# Minibinder design against an ASCH domain-containing protein

Target sequence: MEKIKTYVLTLSKFFPSTHIRKGEPTSFRDAFNAGQVFNRGSACLYRHPKKHTIRSNYPLWLKRITEVQAGKAVLSVRQWTGKPYRSPQEEIAILTNEDGLGIQELKMIDLFRPTTINGNRVELPDLAANDGLSFNDWYDWFKSYDLKQPMAIIHFTKFRY

Starting binder sequence: MSSKNEAKQFMEELKQKYERGEINFEELKEIARKVAKQQGEEDFAPYVEDFKTAKEVRAFISFILDPEDYPPDLFNQ

Predicted structure:
Amino acid sequence: MEKIKTYVLTLSKFFPSTHIRKGEPTSFRDAFNAGQVFNRGSACLYRHPKKHTIRSNYPLWLKRITEVQAGKAVLSVRQWTGKPYRSPQEEIAILTNEDGLGIQELKMIDLFRPTTINGNRVELPDLAANDGLSFNDWYDWFKSYDLKQPMAIIHFTKFRY
Amino acid sequence: MSSKNEAKQFMEELKQKYERGEINFEELKEIARKVAKQQGEEDFAPYVEDFKTAKEVRAFISFILDPEDYPPDLFNQ
């Protein structure tokens, strides 16, 4: 049996230094867990269950997630236990194809207009909520990103746009 | 050649360039920021400003280039 690869995806524990809320907890672990409760079909009272994350470099992530979907890899979702790159990481989940792991391409015109994903109109506040953020926090997170390059929506659940 | 071998070769070449003075510490940090962006780890690029030695910056780049092989406690050794 060929050895199964592990790809690492690190969720930010604190808002980054470029964000107005820098150093405050993101609560992404709680939001991620709420997303998994939703994924299992249970009632969830969490305000913004985190159903996915958004990352730069769509081609890179497409390759990785495709390998997980094919059963050739798993996705280790981790957080730093303290300061990034100065502390151990904690594995908060291992995701496989059975969890509904997937990927969709995201190409935004800007951070104000609705986007199109898989031919469906998607309002940005809905995209932000599924990312586990209010729209204002999501906007402040992505305002410095290069929107000309396609991004990856990496789904932690069966939800799809 | 495997992506692990390519990353290893890149890291050795980068170390030699720095030791020879072909790039300085600030240029090394800029390379680290670019690598983080290229590898879909943009959120962690600002942490490069926290590093005070070239060894730390190279360890950051190495982890970003090959995260599937990164042990969870690499930076606690």
């Amino acid at each position: 049996m060929e050895k199964i690869k592990t790809y690492v995806l690190t969720l930010s524990k604190f808002f980054p230094s470029t964000h107005i809320r820098k150093g405050e907890p993101t609560s992404f672990r709680d939001a991620f867990n709420a997303g998994q409760v939703f994924n299992r079909g249970s009632a969830c009272l969490y305000r913004h269950p985190k159903k996915h994350t958004i990352r730069s470099n769509y081609p890179l992530w497409l390759k990785r997630i495709t390998e997980v979907q094919a059963g050739k890899a798993v996705l280790s979702v981790r957080q730093w236990t303290g300061k990034p790159y100065r502390s151990p990481q904690e594995e908060i989940a291992i995701l496989t194809n059975e969890d509904g792991l997937g990927i969709q391409e995201l190409k935004m015109i800007d951070l104000f207009r609705p986007t199109t994903i898989n031919g469906n109109r998607v309002e940005l506040p809905d995209l932000a909520a599924n990312d586990g953020l209010s729209f204002n926090d999501w906007y402040d997170w992505f305002k410095s990103y290069d929107l000309k390059q396609p991004m990856a929506i990496i789904h932690f659940t069966k939800f799809r746009y | 050649m495997s992506s692990k071998n390519e990353a290893k070769q890149f890291m050795e070449e980068l170390k030699q360039k720095y030791e020879r003075g072909e790039i300085n510490f600030e240029e090394l940090k800029e390379i680290a920021r670019k690598v983080a962006k290229q590898q879909g780890e943009e959120d962690f690029a600002p942490y490069v400003e926290d590093f005070k030695t070239a060894k730390e910056v190279r360890a950051f780049i190495s982890f970003i280039l090959d995260p599937e092989d990164y042990p969870p406690d690499l930076f606690n050794q």

All structures and outcomes here are computed predictions, and none has been confirmed by experiment.

## 1. p.Gly40Tyr + p.Glu42Asp + p.Phe63Tyr

This binder mutant was expected to reduce affinity relative to the starting design. Loop residue Gly40 had lain near target Trp61, while helical Glu42 had hydrogen-bonded to target Ser56 and Phe63 had packed against target Trp80, Tyr85 and Gln89. The mutant could not be placed confidently, so no single mutation could be blamed. The starting design remained the current lead.

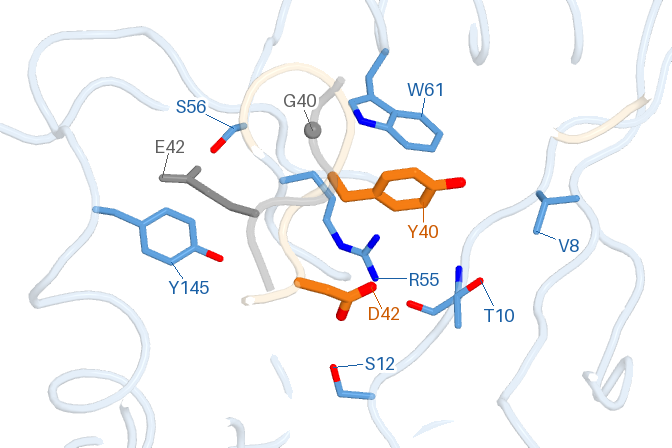
p.Gly40Tyr and p.Glu42Asp overlaid on the earlier pose near target Ser56, Trp61 and Tyr145, with old side chains gray, new ones orange and target residues blue. These views use one predicted model apiece and draw its polar contacts as dashes; some don't hold up in repeat predictions, and the text doesn't count them.

## 2. p.Phe51Tyr

The modelled interaction got weaker. Binder Phe51, in a loop, had rested against target Tyr85 and Arg86. Tyrosine adds only a hydroxyl, which may have been hard to accommodate there, but no reliable pose was available to check this.

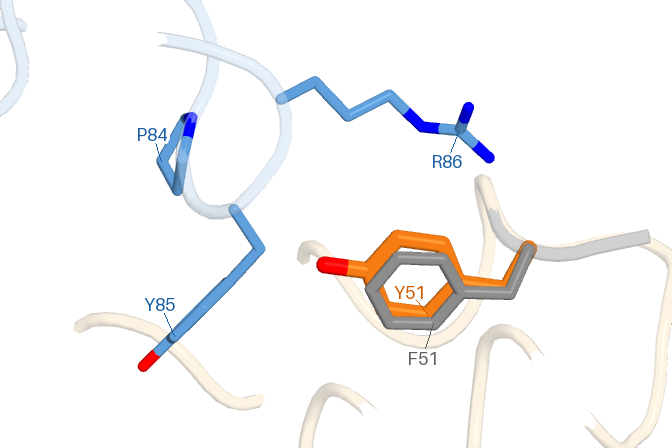
p.Phe51Tyr with target Pro84, Tyr85 and Arg86.

## 3. p.Asp50Gly + p.Glu56Ser

A large drop in affinity was expected. Binder Asp50 in helix 3 had grazed target Arg86, and Glu56 in helix 4 had formed a salt bridge with it. Removing both negative charges may have cost that attraction, and glycine can also loosen a helix. The mutant's placement was uncertain.

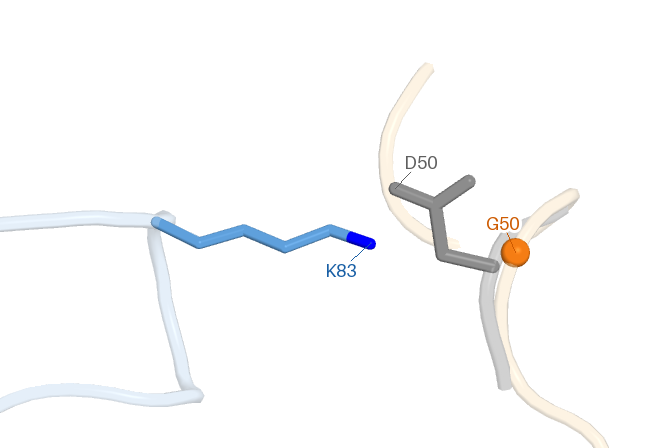
p.Asp50Gly overlaid on the earlier pose near target Lys83.

## 4. p.Gly40Phe + p.Glu42Arg + p.Asp50Glu

The modelled interaction became much weaker, with no dependable pose. The mutant put a ring at binder position 40, close to target Arg55 and Trp61, reversed the charge of the residue that had bonded to target Ser56, and lengthened Asp50. Crowding or repulsion near target Arg55 was plausible but unproven.

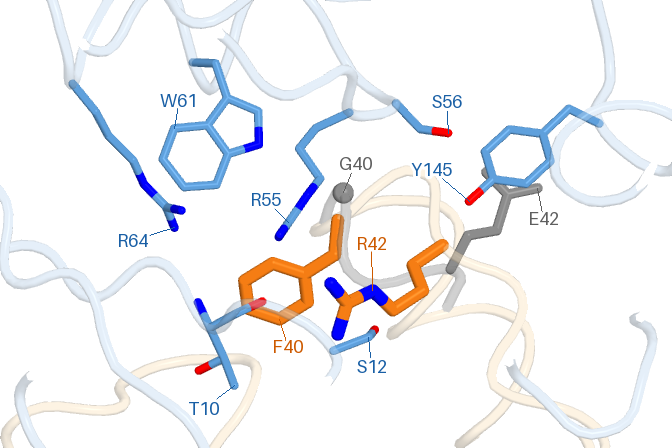
p.Gly40Phe and p.Glu42Arg overlaid on the earlier pose near target Arg55, Ser56 and Trp61.

## 5. p.Tyr47Pro + p.Pro72Asn

This pair was expected to reduce affinity. Binder Tyr47 had packed on target Pro84, whereas loop residue Pro72 had only brushed target Arg78 and Gln89. Proline lacks a backbone amide hydrogen and might have distorted helix 3, though the new pose was too uncertain to say.

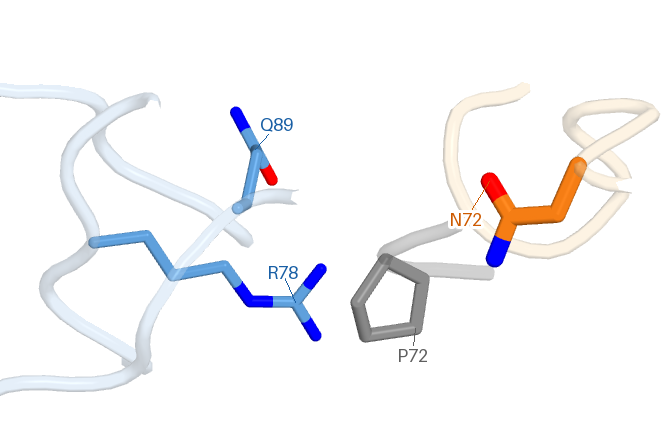
p.Pro72Asn overlaid on the earlier pose near target Arg78 and Gln89.

## 6. p.Phe44Asp + p.Tyr47Asp + p.Phe63Ser

The modelled interaction weakened sharply, and no confident placement emerged. Together, these binder rings had covered target Thr10, Trp80, Pro84, Tyr85 and Gln89. Replacing them all with short polar groups probably removed too much packing at once, without showing that any one ring was essential.

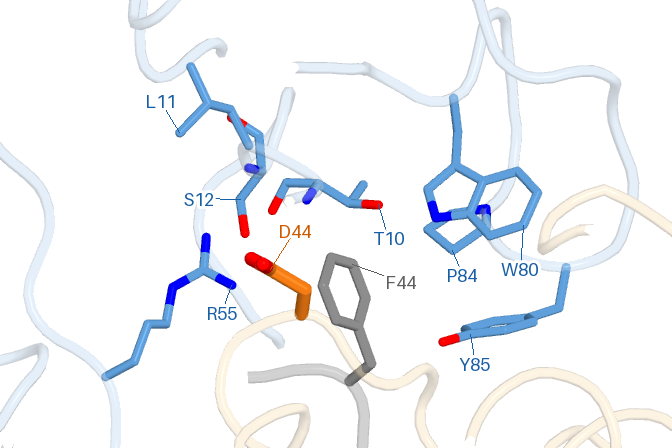
p.Phe44Asp overlaid on the earlier pose near target Thr10, Trp80, Pro84 and Tyr85.

## 7. p.Gly40Tyr + p.Phe60Lys

Affinity was expected to fall steeply. Binder Phe60 in helix 4 had packed against target Tyr85, and flexible, charged lysine is a poor substitute for a ring. As in the other mutants with an aromatic residue at position 40, the pose was unresolved, but that mutation was never tested alone.

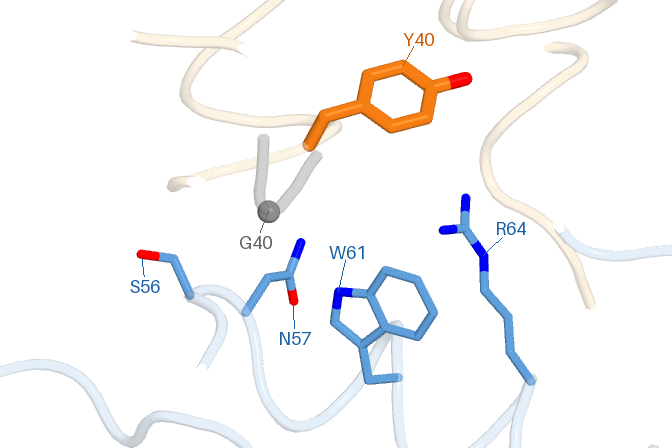
p.Gly40Tyr overlaid on the earlier pose near target Asn57, Trp61 and Arg64.

## 8. p.Tyr47Ser

This mutation was expected to enhance affinity, and the mutant became the current lead. Binder Tyr47 had packed on target Pro84, whereas Ser47 lay against target Tyr85. The smaller side chain may have let helix 3 settle differently against that target loop in this sequence context.

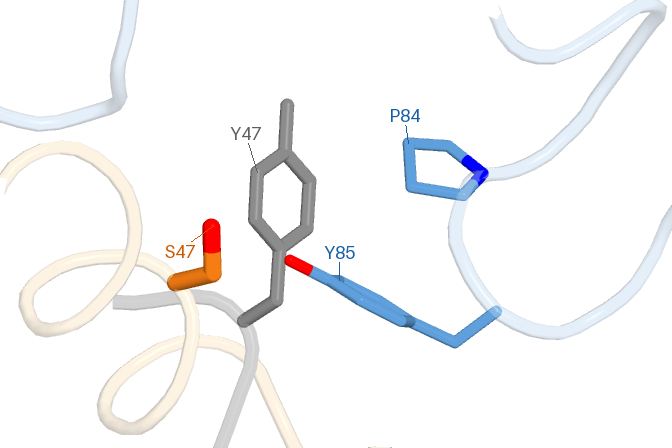
p.Tyr47Ser with target Pro84 and Tyr85.

## 9. p.Asp73Tyr

The modelled interaction was far weaker than that of the current lead. Binder Asp73, in a loop near the C-terminus, had made only marginal contact with target Arg86. That contact did not explain so large a loss, and the mutant had no trustworthy pose. The ring's bulk was a possible cause.

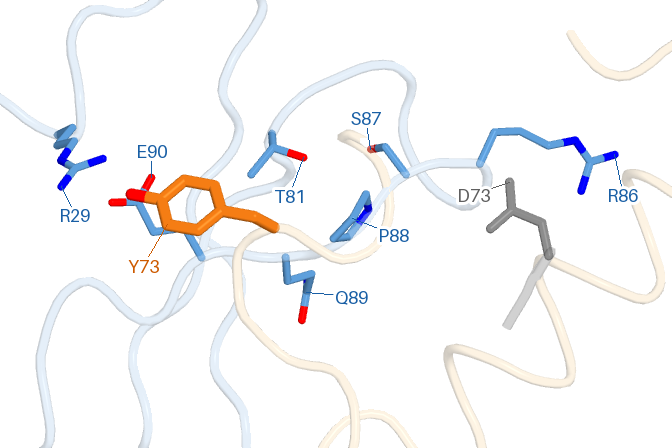
p.Asp73Tyr overlaid on the earlier pose near target Arg86, Pro88 and Gln89.

## 10. p.Glu56Gln

Reduced affinity was expected. In the current lead, binder Glu56 only skimmed target Arg86, as did its replacement. Binder Phe44 gained packing on target Ser12, Trp80 and Pro84, yet this did not compensate. Because glutamine is similar in size but neutral, the loss suggested that negative charge near target Arg86 helped even without a steady salt bridge.

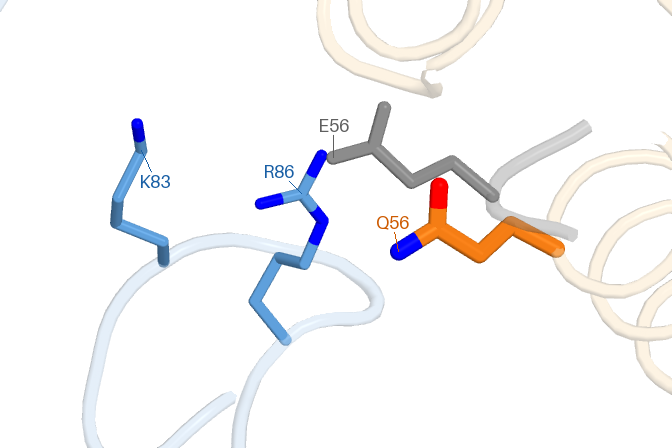
p.Glu56Gln with target Lys83 and Arg86.

## 11. p.Glu41Gly

The modelled interaction got much weaker. Binder Glu41, in the loop before helix 3, had formed a salt bridge with target Arg55. Glycine removed the carboxylate and made the loop more flexible. No confident pose remained, consistent with this charge pair helping to anchor the binder.

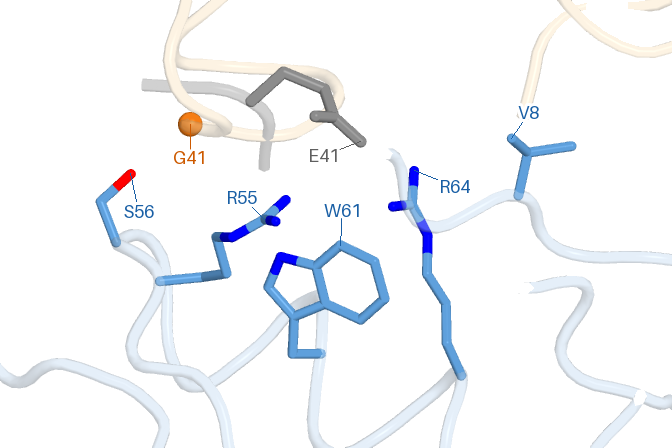
p.Glu41Gly overlaid on the earlier pose near target Arg55, Ser56 and Trp61.

## 12. p.Phe44Glu + p.Ser47Tyr + p.Asp73Asn

The modelled interaction got stronger, and this mutant became the current lead. Binder Phe44 had been packing on target Thr10; Glu44 kept that contact and both packed against and hydrogen-bonded to target Tyr85. The restored Tyr47 covered target Pro84 as well as Tyr85, while Asn73 had no lasting contact.

Glutamate can pack with its methylenes and accept a hydrogen bond at its tip, which may have suited the target tyrosine. The gain could not be assigned to one mutation, but the best choice at position 47 appeared to depend on the rest of the sequence.

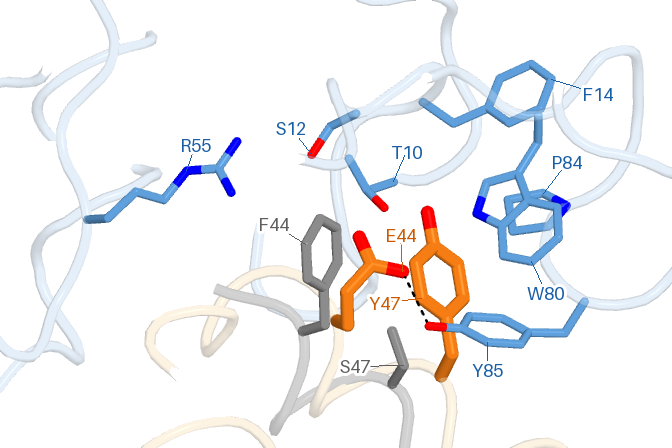
p.Phe44Glu and p.Ser47Tyr with target Thr10, Pro84 and Tyr85.

## 13. p.Glu41Asn

This mutant was expected to have reduced affinity. The salt bridge from binder Glu41 to target Arg55 gave way to glancing contact with target Arg55 and Ser56. New contacts from binder Tyr70 and Pro72 to target Arg78 did not make up the difference. Together with the glycine result, this pointed to a need for negative charge at position 41.

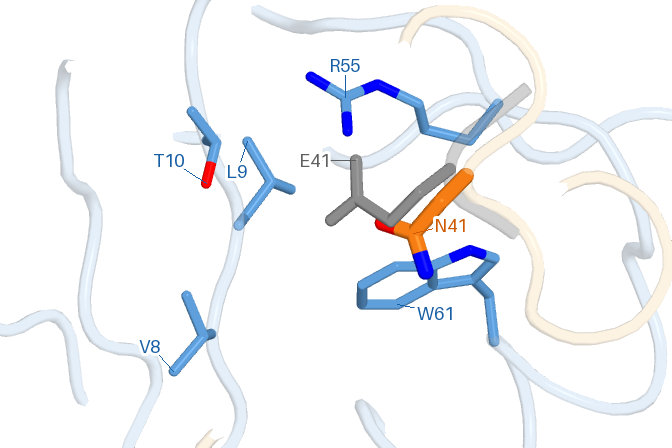
p.Glu41Asn with target Thr10, Arg55 and Trp61.

## 14. p.Ile64Trp

The modelled interaction weakened. Binder Ile64 in helix 4 had scarcely reached target Tyr85, whereas Trp64 packed against it and formed a hydrogen bond. Some contacts appeared elsewhere, but the binder lost Asp43's salt bridge to target Arg55, Pro46's packing on target Pro16 and Phe63's on target Trp80. The large indole may have made its local gain by displacing the surrounding interface.

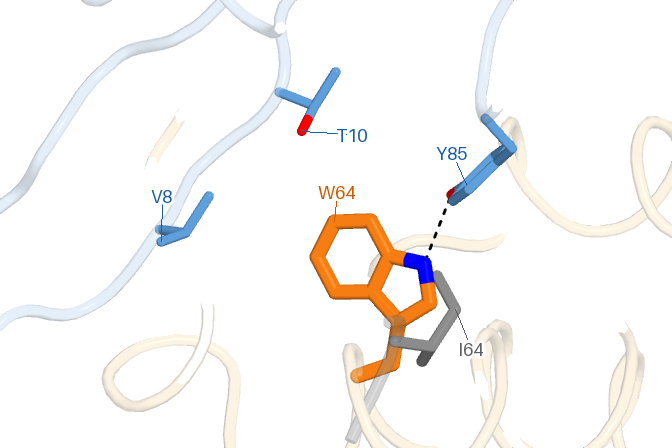
p.Ile64Trp with target Val8, Thr10 and Tyr85.

## 15. p.Ser62Gln

Expected affinity was essentially unchanged. Neither serine nor glutamine at this position in binder helix 4 made a persistent contact with the target, and the current lead was kept.

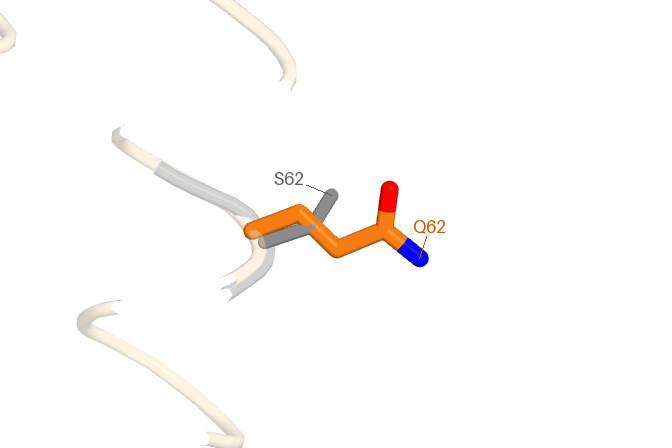
p.Ser62Gln, with no target residue close enough to be drawn.

## 16. p.Tyr47Gly + p.Phe75Asp

These mutations were expected to reduce affinity greatly. Binder Tyr47 had packed on target Pro84 and Tyr85, and loop residue Phe75 on target Tyr85. Gly47 merely grazed target Ser17, Asp75 made no steady contact, and binder Glu44 also stopped packing on target Tyr85. Stripping the cover from that tyrosine probably outweighed binder Pro46's new contacts with target Ser17 and Thr18.

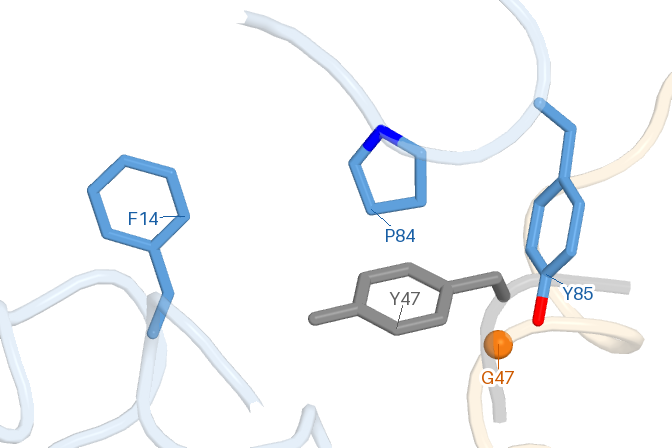
p.Tyr47Gly with target Phe14, Pro84 and Tyr85.

## 17. p.Gln38Ala + p.Asp50Glu + p.Phe63Ser

The modelled interaction got weaker. Binder Ala38 in helix 2 kept the backbone hydrogen bond to target Asn57, and Glu50 lost only a faint contact with target Arg86. Ser63 still touched target Tyr85 but no longer reached target Trp80 or Gln89. Lost aromatic packing was the likeliest explanation, although it was not isolated.

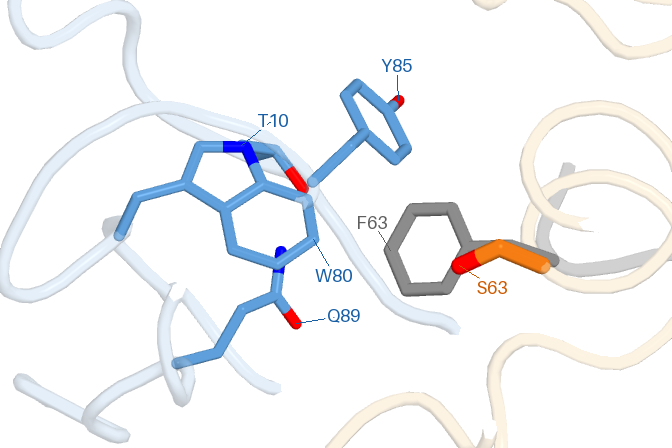
p.Phe63Ser with target Trp80, Tyr85 and Gln89.

## 18. p.Glu42Tyr + p.Tyr47Arg

A much weaker interaction was modelled, and the binder shifted on the target. Its residue 42 moved from packing on target Tyr145 to target Asn57, while Arg47 lost the packing on target Pro84 and hardly touched Tyr85. Backbone hydrogen bonds from binder residues 37 to 39 to target Ser56, Asn57 and Arg64 disappeared. New polar contacts, including a salt bridge from binder Glu41 to target Arg64, apparently could not replace the original fit.

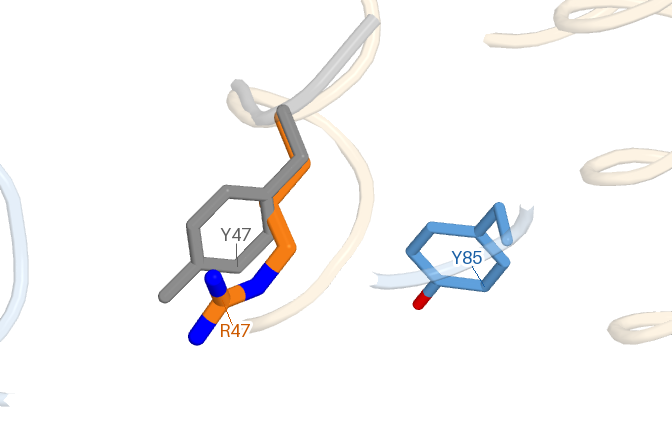
p.Tyr47Arg with target Tyr85, the old binder overlaid on the new pose.

## 19. p.Ser62Gln + p.Ile64Gln

This pair was expected to enhance affinity and became the current lead. Binder Gln62 again stayed clear of the target, while Gln64 turned isoleucine's marginal contact with target Tyr85 into a hydrogen bond. Binder Glu42 also gained packing on target Ser56, and Pro72 on target Trp80. Since p.Ser62Gln alone had been neutral, p.Ile64Gln was the probable source of the gain. Glutamine seemed to supply the hydrogen bond without tryptophan's disruptive bulk.

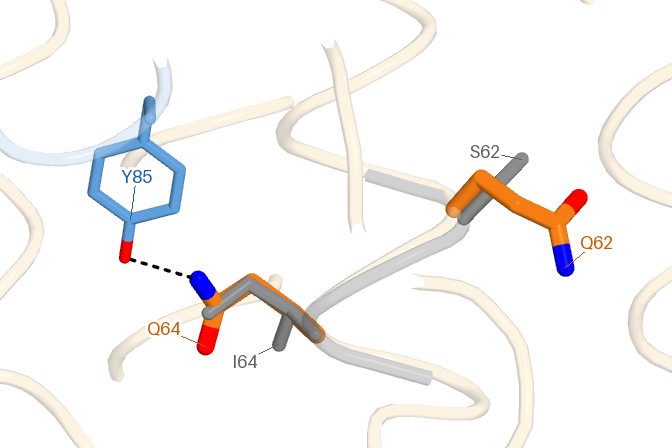
p.Ser62Gln and p.Ile64Gln with target Tyr85.

## Final design

The best design overall was mutant 19, carrying p.Phe44Glu + p.Ser62Gln + p.Ile64Gln + p.Asp73Asn, with Tyr47 back as it began. Its interface was confidently predicted, and its modelled interaction was far stronger than that of the starting design.

Final binder sequence: MSSKNEAKQFMEELKQKYERGEINFEELKEIARKVAKQQGEEDEAPYVEDFKTAKEVRAFIQFQLDPEDYPPNLFNQ

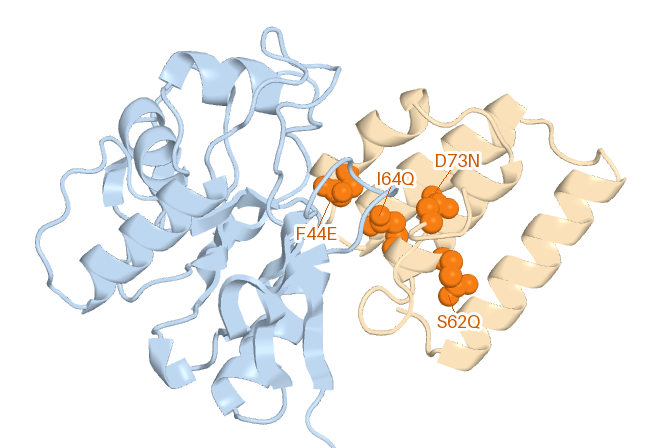
The final complex, with the target pale blue, the binder pale orange and side chains that differ from the start as orange spheres.

## What the predictions favored

The predictions favored surrounding target Tyr85 with both rings and polar groups. Binder Tyr47, Phe51, Phe60 and Phe63 packed against it, with Phe63 also reaching target Trp80, while Glu44 and Gln64 supplied hydrogen bonds. Position 47 also accepted serine when position 44 was phenylalanine.

Acidic binder side chains were favored opposite the target's arginines: Glu41 and Asp43 at Arg55, and Glu56 at Arg86. Binder Glu42 and Asp43 also engaged target Ser56, Trp141 and Tyr145. Binder residues 38 to 40 made backbone hydrogen bonds to target Asn57, Arg64 and Trp61, so their shape probably mattered.

The predictions argued against neutralizing binder Glu41 or Glu56, adding a hydroxyl to Phe51, placing a large ring at position 64 or 73, and removing several aromatic contacts together. Rings at position 40 and replacements of Glu42 also fared poorly, though only combinations were tested.